Reading a nanobody interface with a winged helix DNA-binding protein

The target is a winged helix DNA-binding protein from Erythrobacteraceae: MERPRRRRGGERQLIRNPRPALPDPRLVRQILRQRQLRAKFFDGELFADPAWDILLDLTAARAEHSRVSVTSLCIASGVPPTTALRWIGQMTSAGLLERVEDESDRRRAFIALIDKAADAMARYFAEVGRLPA

The starting binder is a nanobody: QVKLQESGGGLVQPGGSLRLSCASSVPVSRLEATGWYRQAPGKQRELVAGINSDGLTLYADSVKGRFTISRDDAKNTVFLQMNSLTTEDTAVYYCNALLRTGRDEYEYWGQGTQVTVSS

The two are predicted to dock like this:
């Protein structure tokens, strides 16, 4: 006999520590813009961390309940397209991202964080929020 | 439905310049990203330059420093300024745009404009 999850029966759900919510996507996009601004003042090739920029962009998208095309994600990565595609492939193989291709319309290939990666990003931002000013 | 119309292609000598334009039937400010692809005969279509709604830009290594993508929201137009052209830049150039409908991005293409760099 299954009971409502919200009812008290001694044991509410057996939930470990609650997972933190994803950050405000406006904050995440502000961080991305700040990172890209560095290229106005320095040689942009000094600052290449496409994996982090990809994670940030996809975190914002997930918080907005959106999926992004491969082209849009490549632009956000801040590296040339062939390098961006290589990183997306590697991160997918590492179990951080998923590719979704629309069988009825091949123009619609999307990239998204998997739940494990989204949880890691949420916990990361929660830790950042606890750092001293 | 987004309609994209390219213009500004043509024949140019090596070392010359061209400016491509892509007019959009919807406000450019509503597009998640726009960009320029090119396809030379017998080659795969490649992304040359892109710009997203936050103003972030992307360039292929082969054109970095020579090409500049920009957008003009008042004119609903995206531009590709191409300087220091070489014969390797000869291709059909396609405008591309991404519009978010609901949760997904949909991709739209122009018909293309020919750029020929020849002595």
């Amino acid at each position: 006999m299954e009971r409502p999850r919200r009812r008290r029966g001694g044991e509410r759900q057996l939930i470990r520590n609650p997972r933190p919510a994803l950050p405000d996507p406006r904050l995440v996009r502000q961080i991305l813009r700040q990172r890209q601004l560095r290229a106005k003042f320095f040689d942009g090739e000094l600052f290449a961390d496409p994996a982090w920029d990809i994670l940030l962009d996809l975190t914002a998208a997930r918080a907005e309940h959106s999926r992004v095309s491969v082209t849009s994600l490549c632009i956000a990565s801040g590296v040339p397209p062939t390098t961006a595609l290589r990183w997306i492939g590697q991160m997918t193989s590492a179990g951080l991202l998923e590719r979704v291709e629309d069988e009825s319309d091949r123009r619609r290939a999307f990239i998204a964080l998997i739940d494990k990666a989204a949880d890691a990003m949420a916990r990361y931002f929660a830790e950042v929020g606890r750092l001293p000013a | 439905q987004v309609k994209l119309q390219e213009s500004g292609g043509g024949l140019v000598q090596p070392g010359g310049s061209l400016r491509l334009s892509c007019a959009s039937s919807v406000p450019v400010s509503r597009l998640e990203a726009t960009g320029w692809y090119r396809q030379a005969p017998g080659k795969q279509r490649e992304l040359v330059a892109g710009i997203n709604s936050d103003g972030l830009t992307l360039y292929a290594d082969s054109v970095k420093g020579r090409f500049t993508i920009s957008r003009d929201d008042a004119k609903n137009t995206v531009f590709l300024q191409m300087n220091s052209l070489t014969t390797e830049d000869t291709a059909v150039y396609y405008c591309n745009a991404l519009l978010r409908t609901g949760r997904d991005e949909y991709e739209y293409w122009g018909q293309g404009t020919q750029v020929t760099v020849s002595s």

Residues are numbered sequentially along each chain, without antibody numbering conventions. The site spans the target's helical residues Arg33 and Gln36, the stretch from His65 to Pro81, and Arg108 and Phe110. The binder's CDR2 lies over the short helix bearing target Ile75, while CDR3 runs alongside target residues 65 to 69. All structures and outcomes here come from computation, not from measurement. Each variant is made from the current lead, initially the starting binder.

Compared with the current lead, the binder carrying A33N shows a predicted loss of affinity. Ala33, in CDR1, only grazes target Ile75. The variant yields no reliable complex, so its contacts are unknown, but a larger, polar amide may sit poorly beside that hydrophobic side chain.

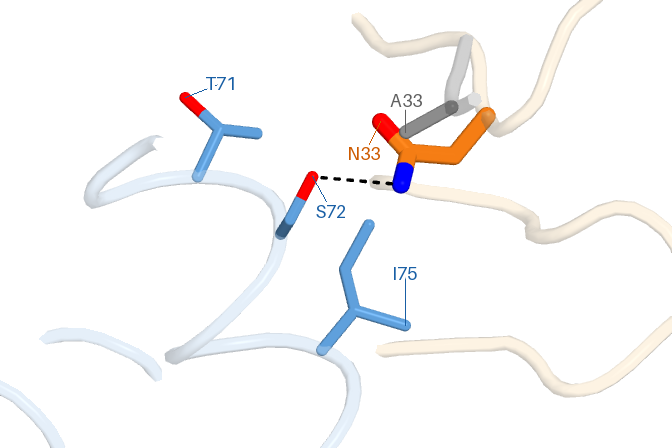
A33N near target Thr71, Ser72 and Ile75, with the old side chain gray, the new one orange and target residues blue. In every panel, a dashed line is a polar contact in that particular model; some don't hold up in repeat predictions, and the text doesn't count them.

The G50R/Y106S variant is predicted to bind far worse and is dropped. Binder Gly50, in CDR2, lies just within reach of target Ile75, and Tyr106, in CDR3, rests against target Arg108. No dependable pose emerges. Crowding by arginine or loss of the aromatic contact could be responsible, and the pair cannot tell us which.

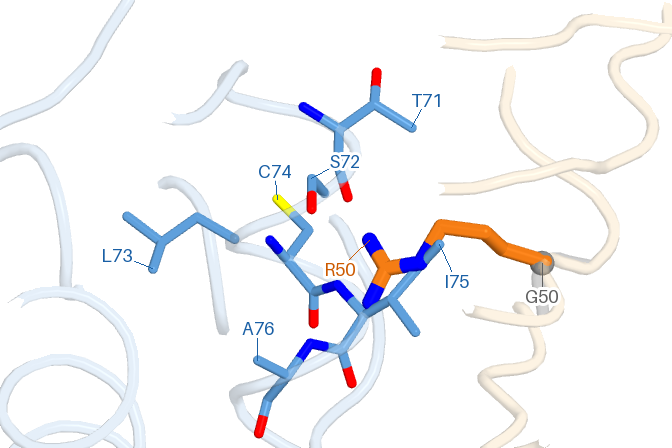
G50R beside target Thr71 to Ala76, with the variant laid onto the earlier design's pose.

D104L is likely to be detrimental to binding. In CDR3, Asp104 forms a salt bridge with target Arg67 and touches target Phe110. Leucine could suit the ring but cannot pair with the charge, which may be why this variant has no well-defined placement.

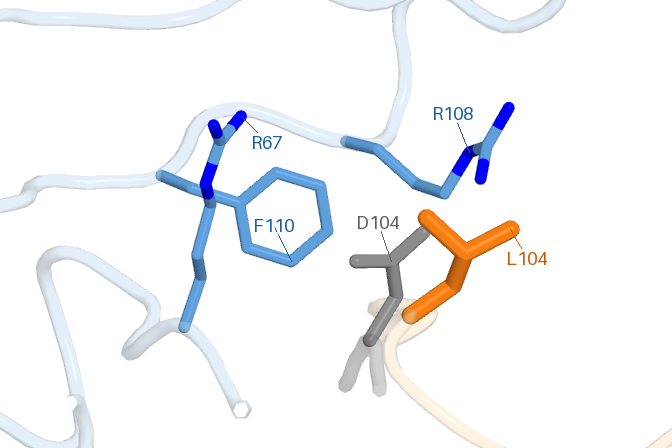
D104L with target Arg67, Arg108 and Phe110.

For L58K, the predicted result is a large loss relative to the lead. Leu58, in CDR2, nestles against target Cys74, Ile75 and Pro81. The lysine variant cannot be placed with confidence; a long, charged side chain is plausibly a poor match for this nonpolar patch.

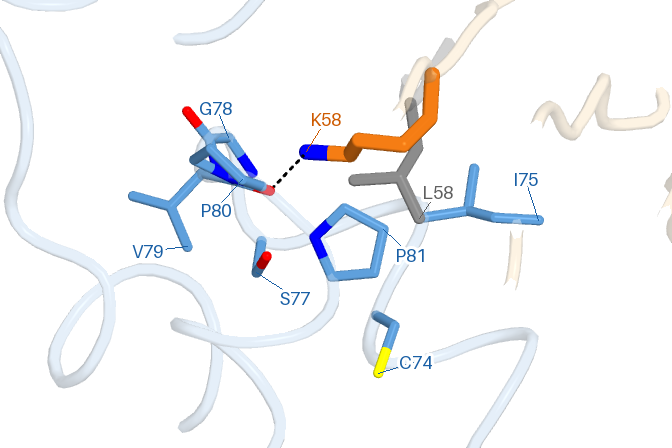
L58K near target Cys74, Ile75, Val79 and Pro81.

G50L/L56Q brings a probable severe impairment. It adds bulk at binder position 50, next to target Ile75, and makes CDR2's Leu56, which leans on target Gln36, polar. The modelled complex is uncertain, and neither mutation can be blamed separately.

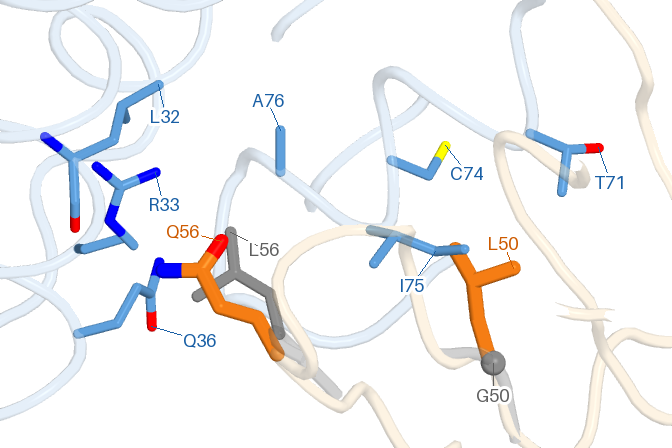
G50L/L56Q laid onto the earlier design's pose, near target Gln36, Cys74 and Ile75.

Carrying R103K, the binder is expected to interact more weakly than the lead. Arg103, in CDR3, hydrogen-bonds to the backbone of target His65 and pairs backbone to backbone with target Arg67. No trustworthy pose results. Lysine keeps the charge, so arginine's reach and hydrogen-bonding geometry may be what matters.

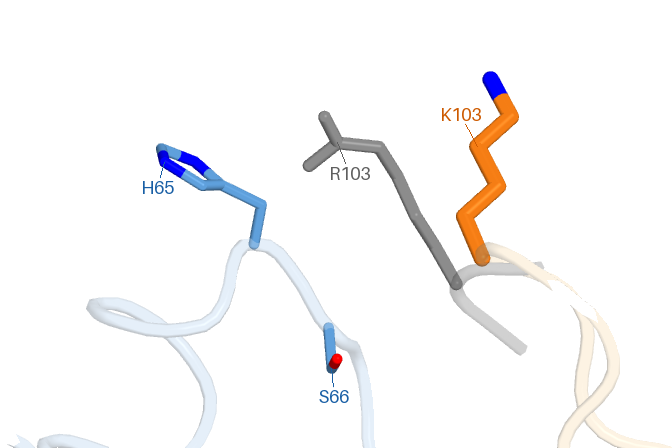
R103K laid onto the earlier design's pose, beside target His65 and Ser66.

Against the lead, D104F shows a predicted drop in affinity, with no settled binding mode. An aromatic ring might have stacked with target Phe110, but like leucine it gives up the salt bridge to target Arg67. Together these variants suggest that charge matters more than hydrophobic surface here.

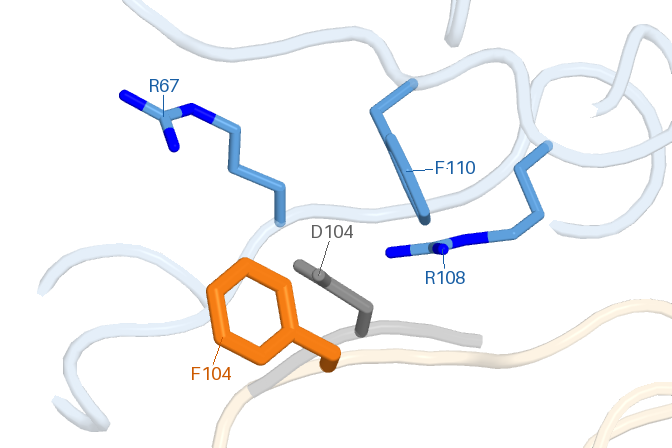
D104F with target Arg67, Arg108 and Phe110.

The L98H variant is predicted to bind better and becomes the current lead. Leu98, in CDR3, lies against target Thr71 and Ser72. Histidine keeps the Thr71 contact and hydrogen-bonds to target Ser69. Elsewhere, binder Leu56 gains contact with target Ile75, while binder Tyr106 leaves target Arg108. A polar ring seems well suited to this cluster of hydroxyl groups.

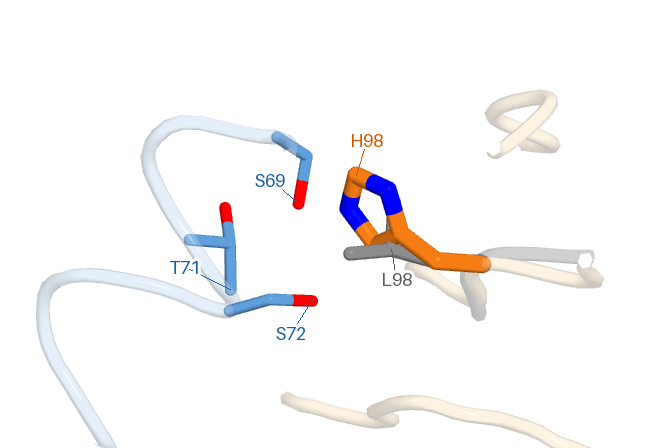
L98H among target Ser69, Thr71 and Ser72.

L56R is likely to benefit binding, and it joins L98H in the lead. Arginine preserves leucine's contacts with target Gln36 and Ile75 and adds a hydrogen bond to the backbone of target Ala76. Binder Asp54 loses its packing with target Arg33, and binder Leu58 with target Pro80. The new bond apparently outweighs this, as carbonyls near the end of a helix make good partners for a positive donor.

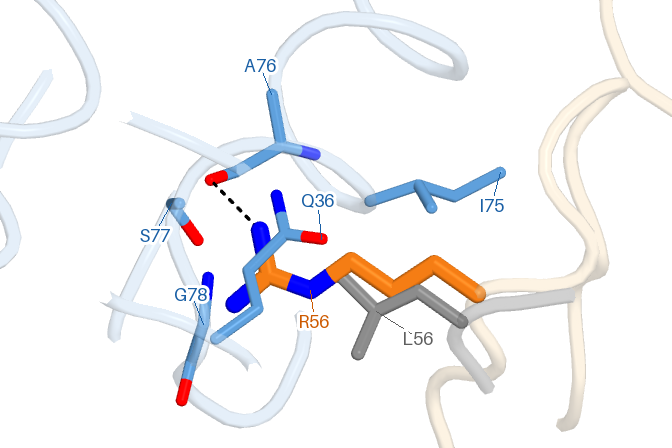
L56R near target Gln36, Ile75, Ala76 and Ser77.

With G50Y, the computed result falls far below the lead, and no credible complex forms. This time binder Gly50 changes alone. Every larger residue tried here accompanies a heavy loss, suggesting little room between the binder and target Ile75.

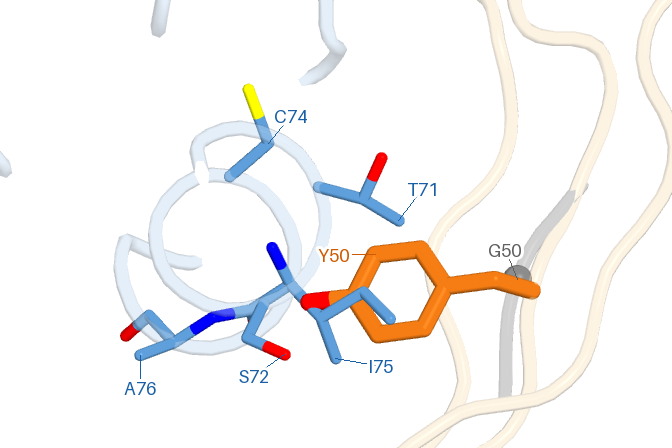
G50Y laid onto the earlier design's pose, near target Thr71, Cys74 and Ile75.

R56E means a probable major impairment, and its pose is unresolved. Glutamate cannot donate the hydrogen bond that binder Arg56 makes to the backbone of target Ala76. Since neutral leucine is tolerated here, the negative charge itself is probably unwelcome near those carbonyls.

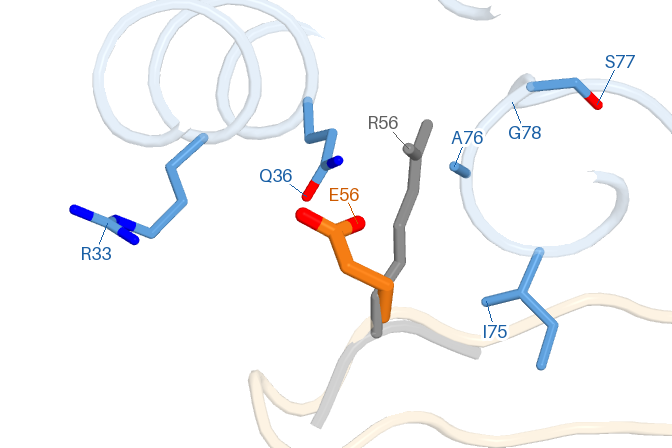
R56E laid onto the earlier design's pose, near target Gln36, Ile75 and Ala76.

Carrying E32F, the binder forms a stronger predicted interaction, so this variant takes over as lead. Glu32, in CDR1, merely brushes target Ser72, whereas phenylalanine lies against both Ser72 and target Arg29. Binder Asp54 gains a salt bridge with Arg29 and packing with Arg29 and target Leu32, though binder Arg56 loses touch with target Ile75. The gain may come from both the ring and these neighbouring adjustments.

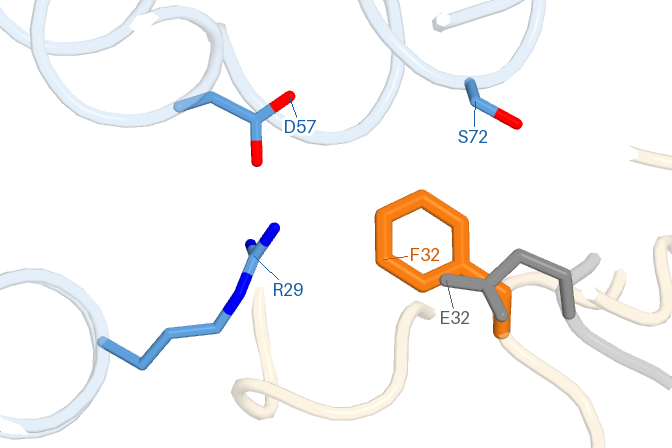
E32F with target Arg29, Asp57 and Ser72.

Compared with the lead, I51L shows essentially no change in predicted affinity and is not kept. Either side chain at this CDR2 position makes only glancing contact with target Ile75, so the swap has little to alter.

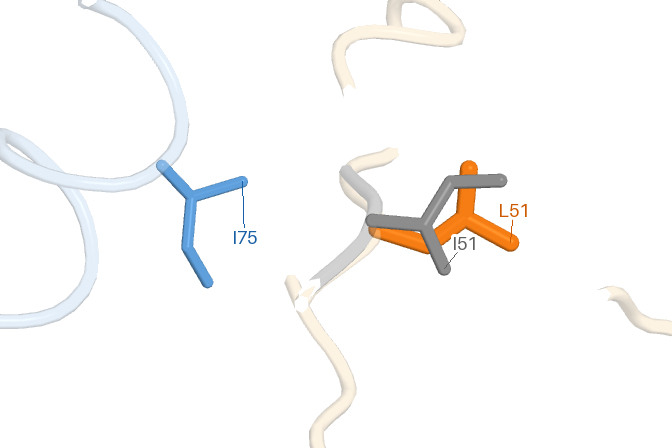
I51L near target Ile75.

The L58F variant is expected to bind much worse and is set aside. Binder Leu58 now fits against target Cys74, Ile75, Val79 and Pro81. Phenylalanine is also hydrophobic, yet gives no convincing pose. Taken with lysine, this points to a limit on size.

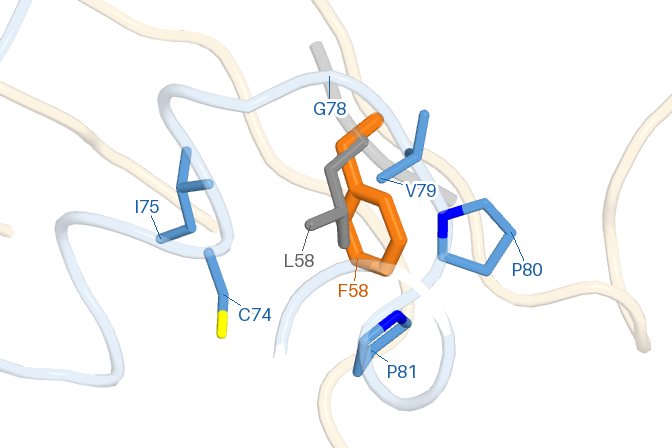
L58F near target Cys74, Ile75, Val79 and Pro81.

Y59W is likely to harm binding. Both rings at this CDR2 position only skim target Pro80 and Pro81. Binder Arg56 gains contact with target Leu32 and moves away from the like charge of target Arg38, and binder Thr57 hydrogen-bonds to target Gln36. These changes look favorable, so the contacts do not explain the loss.

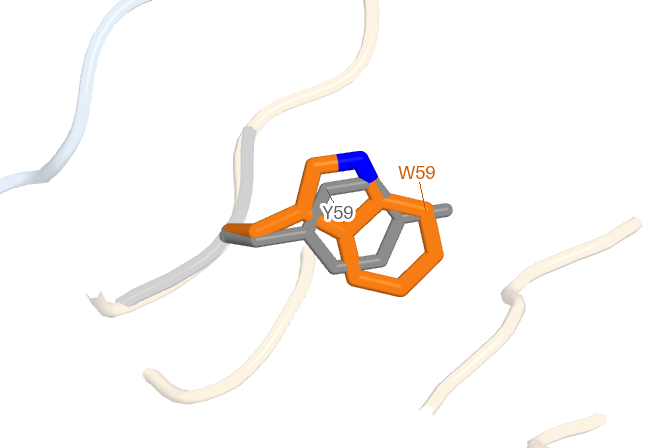
Y59W, with no target residue close enough to be drawn.

For D54E, the prediction is a large loss. Asp54, in CDR2, sits against target Arg29, Leu32 and Arg33 and forms salt bridges with the arginines, despite the nearby negative charge of target Asp57. Glutamate retains only its Arg33 interactions, and binder Arg56 loses a hydrogen bond to target Gln36. The extra methylene seems to carry the carboxylate out of position.

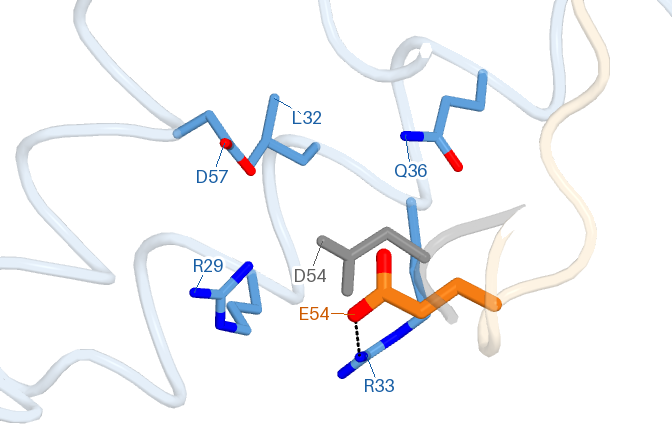
D54E among target Arg29, Leu32, Arg33 and Asp57.

E105Y is a probable steep setback. Glu105, in CDR3, hydrogen-bonds to the side chain and backbone of target Ser69 and to target Ser72, while its own backbone bonds to target Arg108. The tyrosine variant has no reliable pose, presumably because a bulky phenol cannot reproduce the carboxylate's network.

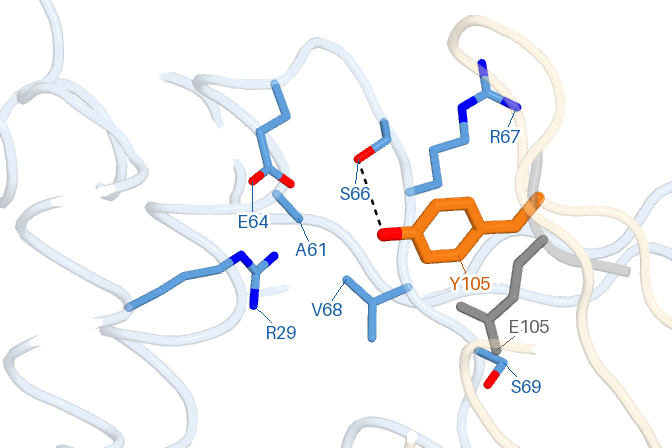
E105Y near target Arg67, Val68 and Ser69.

Carrying L58S/T101A, the binder is predicted to bind more strongly, and both mutations enter the lead. Ser58 trades leucine's hydrophobic contacts for a hydrogen bond to the backbone of target Val79. CDR3 position 101 has no persistent target contact as either threonine or alanine. Binder Arg56 gains contact with target Leu32 and draws away from target Arg38. A small hydrogen-bonding residue fits the idea of limited space at position 58, but neither mutation is tested alone, so the credit belongs to the pair.

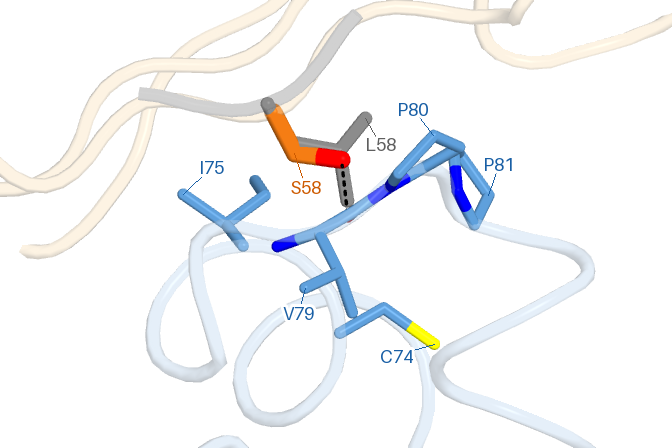
L58S near target Cys74, Ile75, Val79 and Pro81.

The best design overall carries E32F/L56R/L58S/L98H/T101A, with a confidently modelled interface and far better predicted binding than the start: QVKLQESGGGLVQPGGSLRLSCASSVPVSRLFATGWYRQAPGKQRELVAGINSDGRTSYADSVKGRFTISRDDAKNTVFLQMNSLTTEDTAVYYCNAHLRAGRDEYEYWGQGTQVTVSS

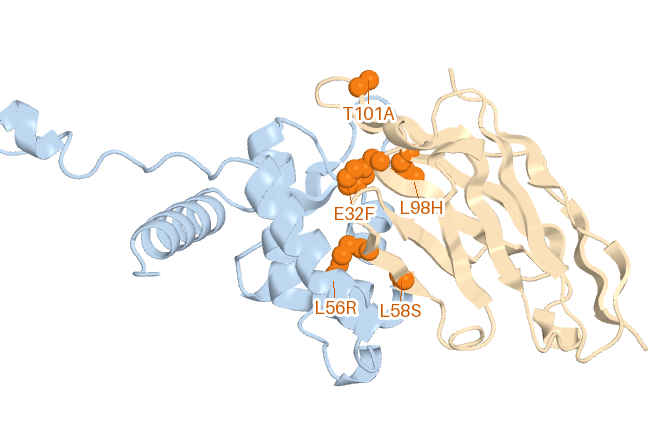
The whole final complex, with the target pale blue, the binder pale orange and side chains that differ from the start as orange spheres.

The predictions favor closely fitted polar contacts for this target. In the binder's CDR2, they favor the short carboxylate of Asp54 between target Arg29 and Arg33. They also favor arginine at binder position 56, which in the final model bonds to target Gln36 and the backbone of Ala76 and Ser77, and forms a salt bridge with target Asp53. Binder position 58 accepts leucine or, alongside T101A, serine. In CDR1, an aromatic residue at position 32 suits the surface at target Ser72.

In CDR3, the preferred residues are His98, finally against target Thr71 and hydrogen-bonded to Ser72, Arg103 and Asp104 along target Arg67, and Glu105 at target Ser69 and Ser72. The binder's Tyr37, Leu47, Asn52, Asp61, Lys64 and Arg100 also contact the target, but are never varied.

In the binder, the predictions argue against bulk at position 50, long or large side chains at 58, negative charge at 56, hydrophobic replacements at 104, tyrosine at 105, asparagine at 33 and tryptophan at 59. Even D54E and R103K lose predicted affinity, so preserving a charge is not enough when its placement changes.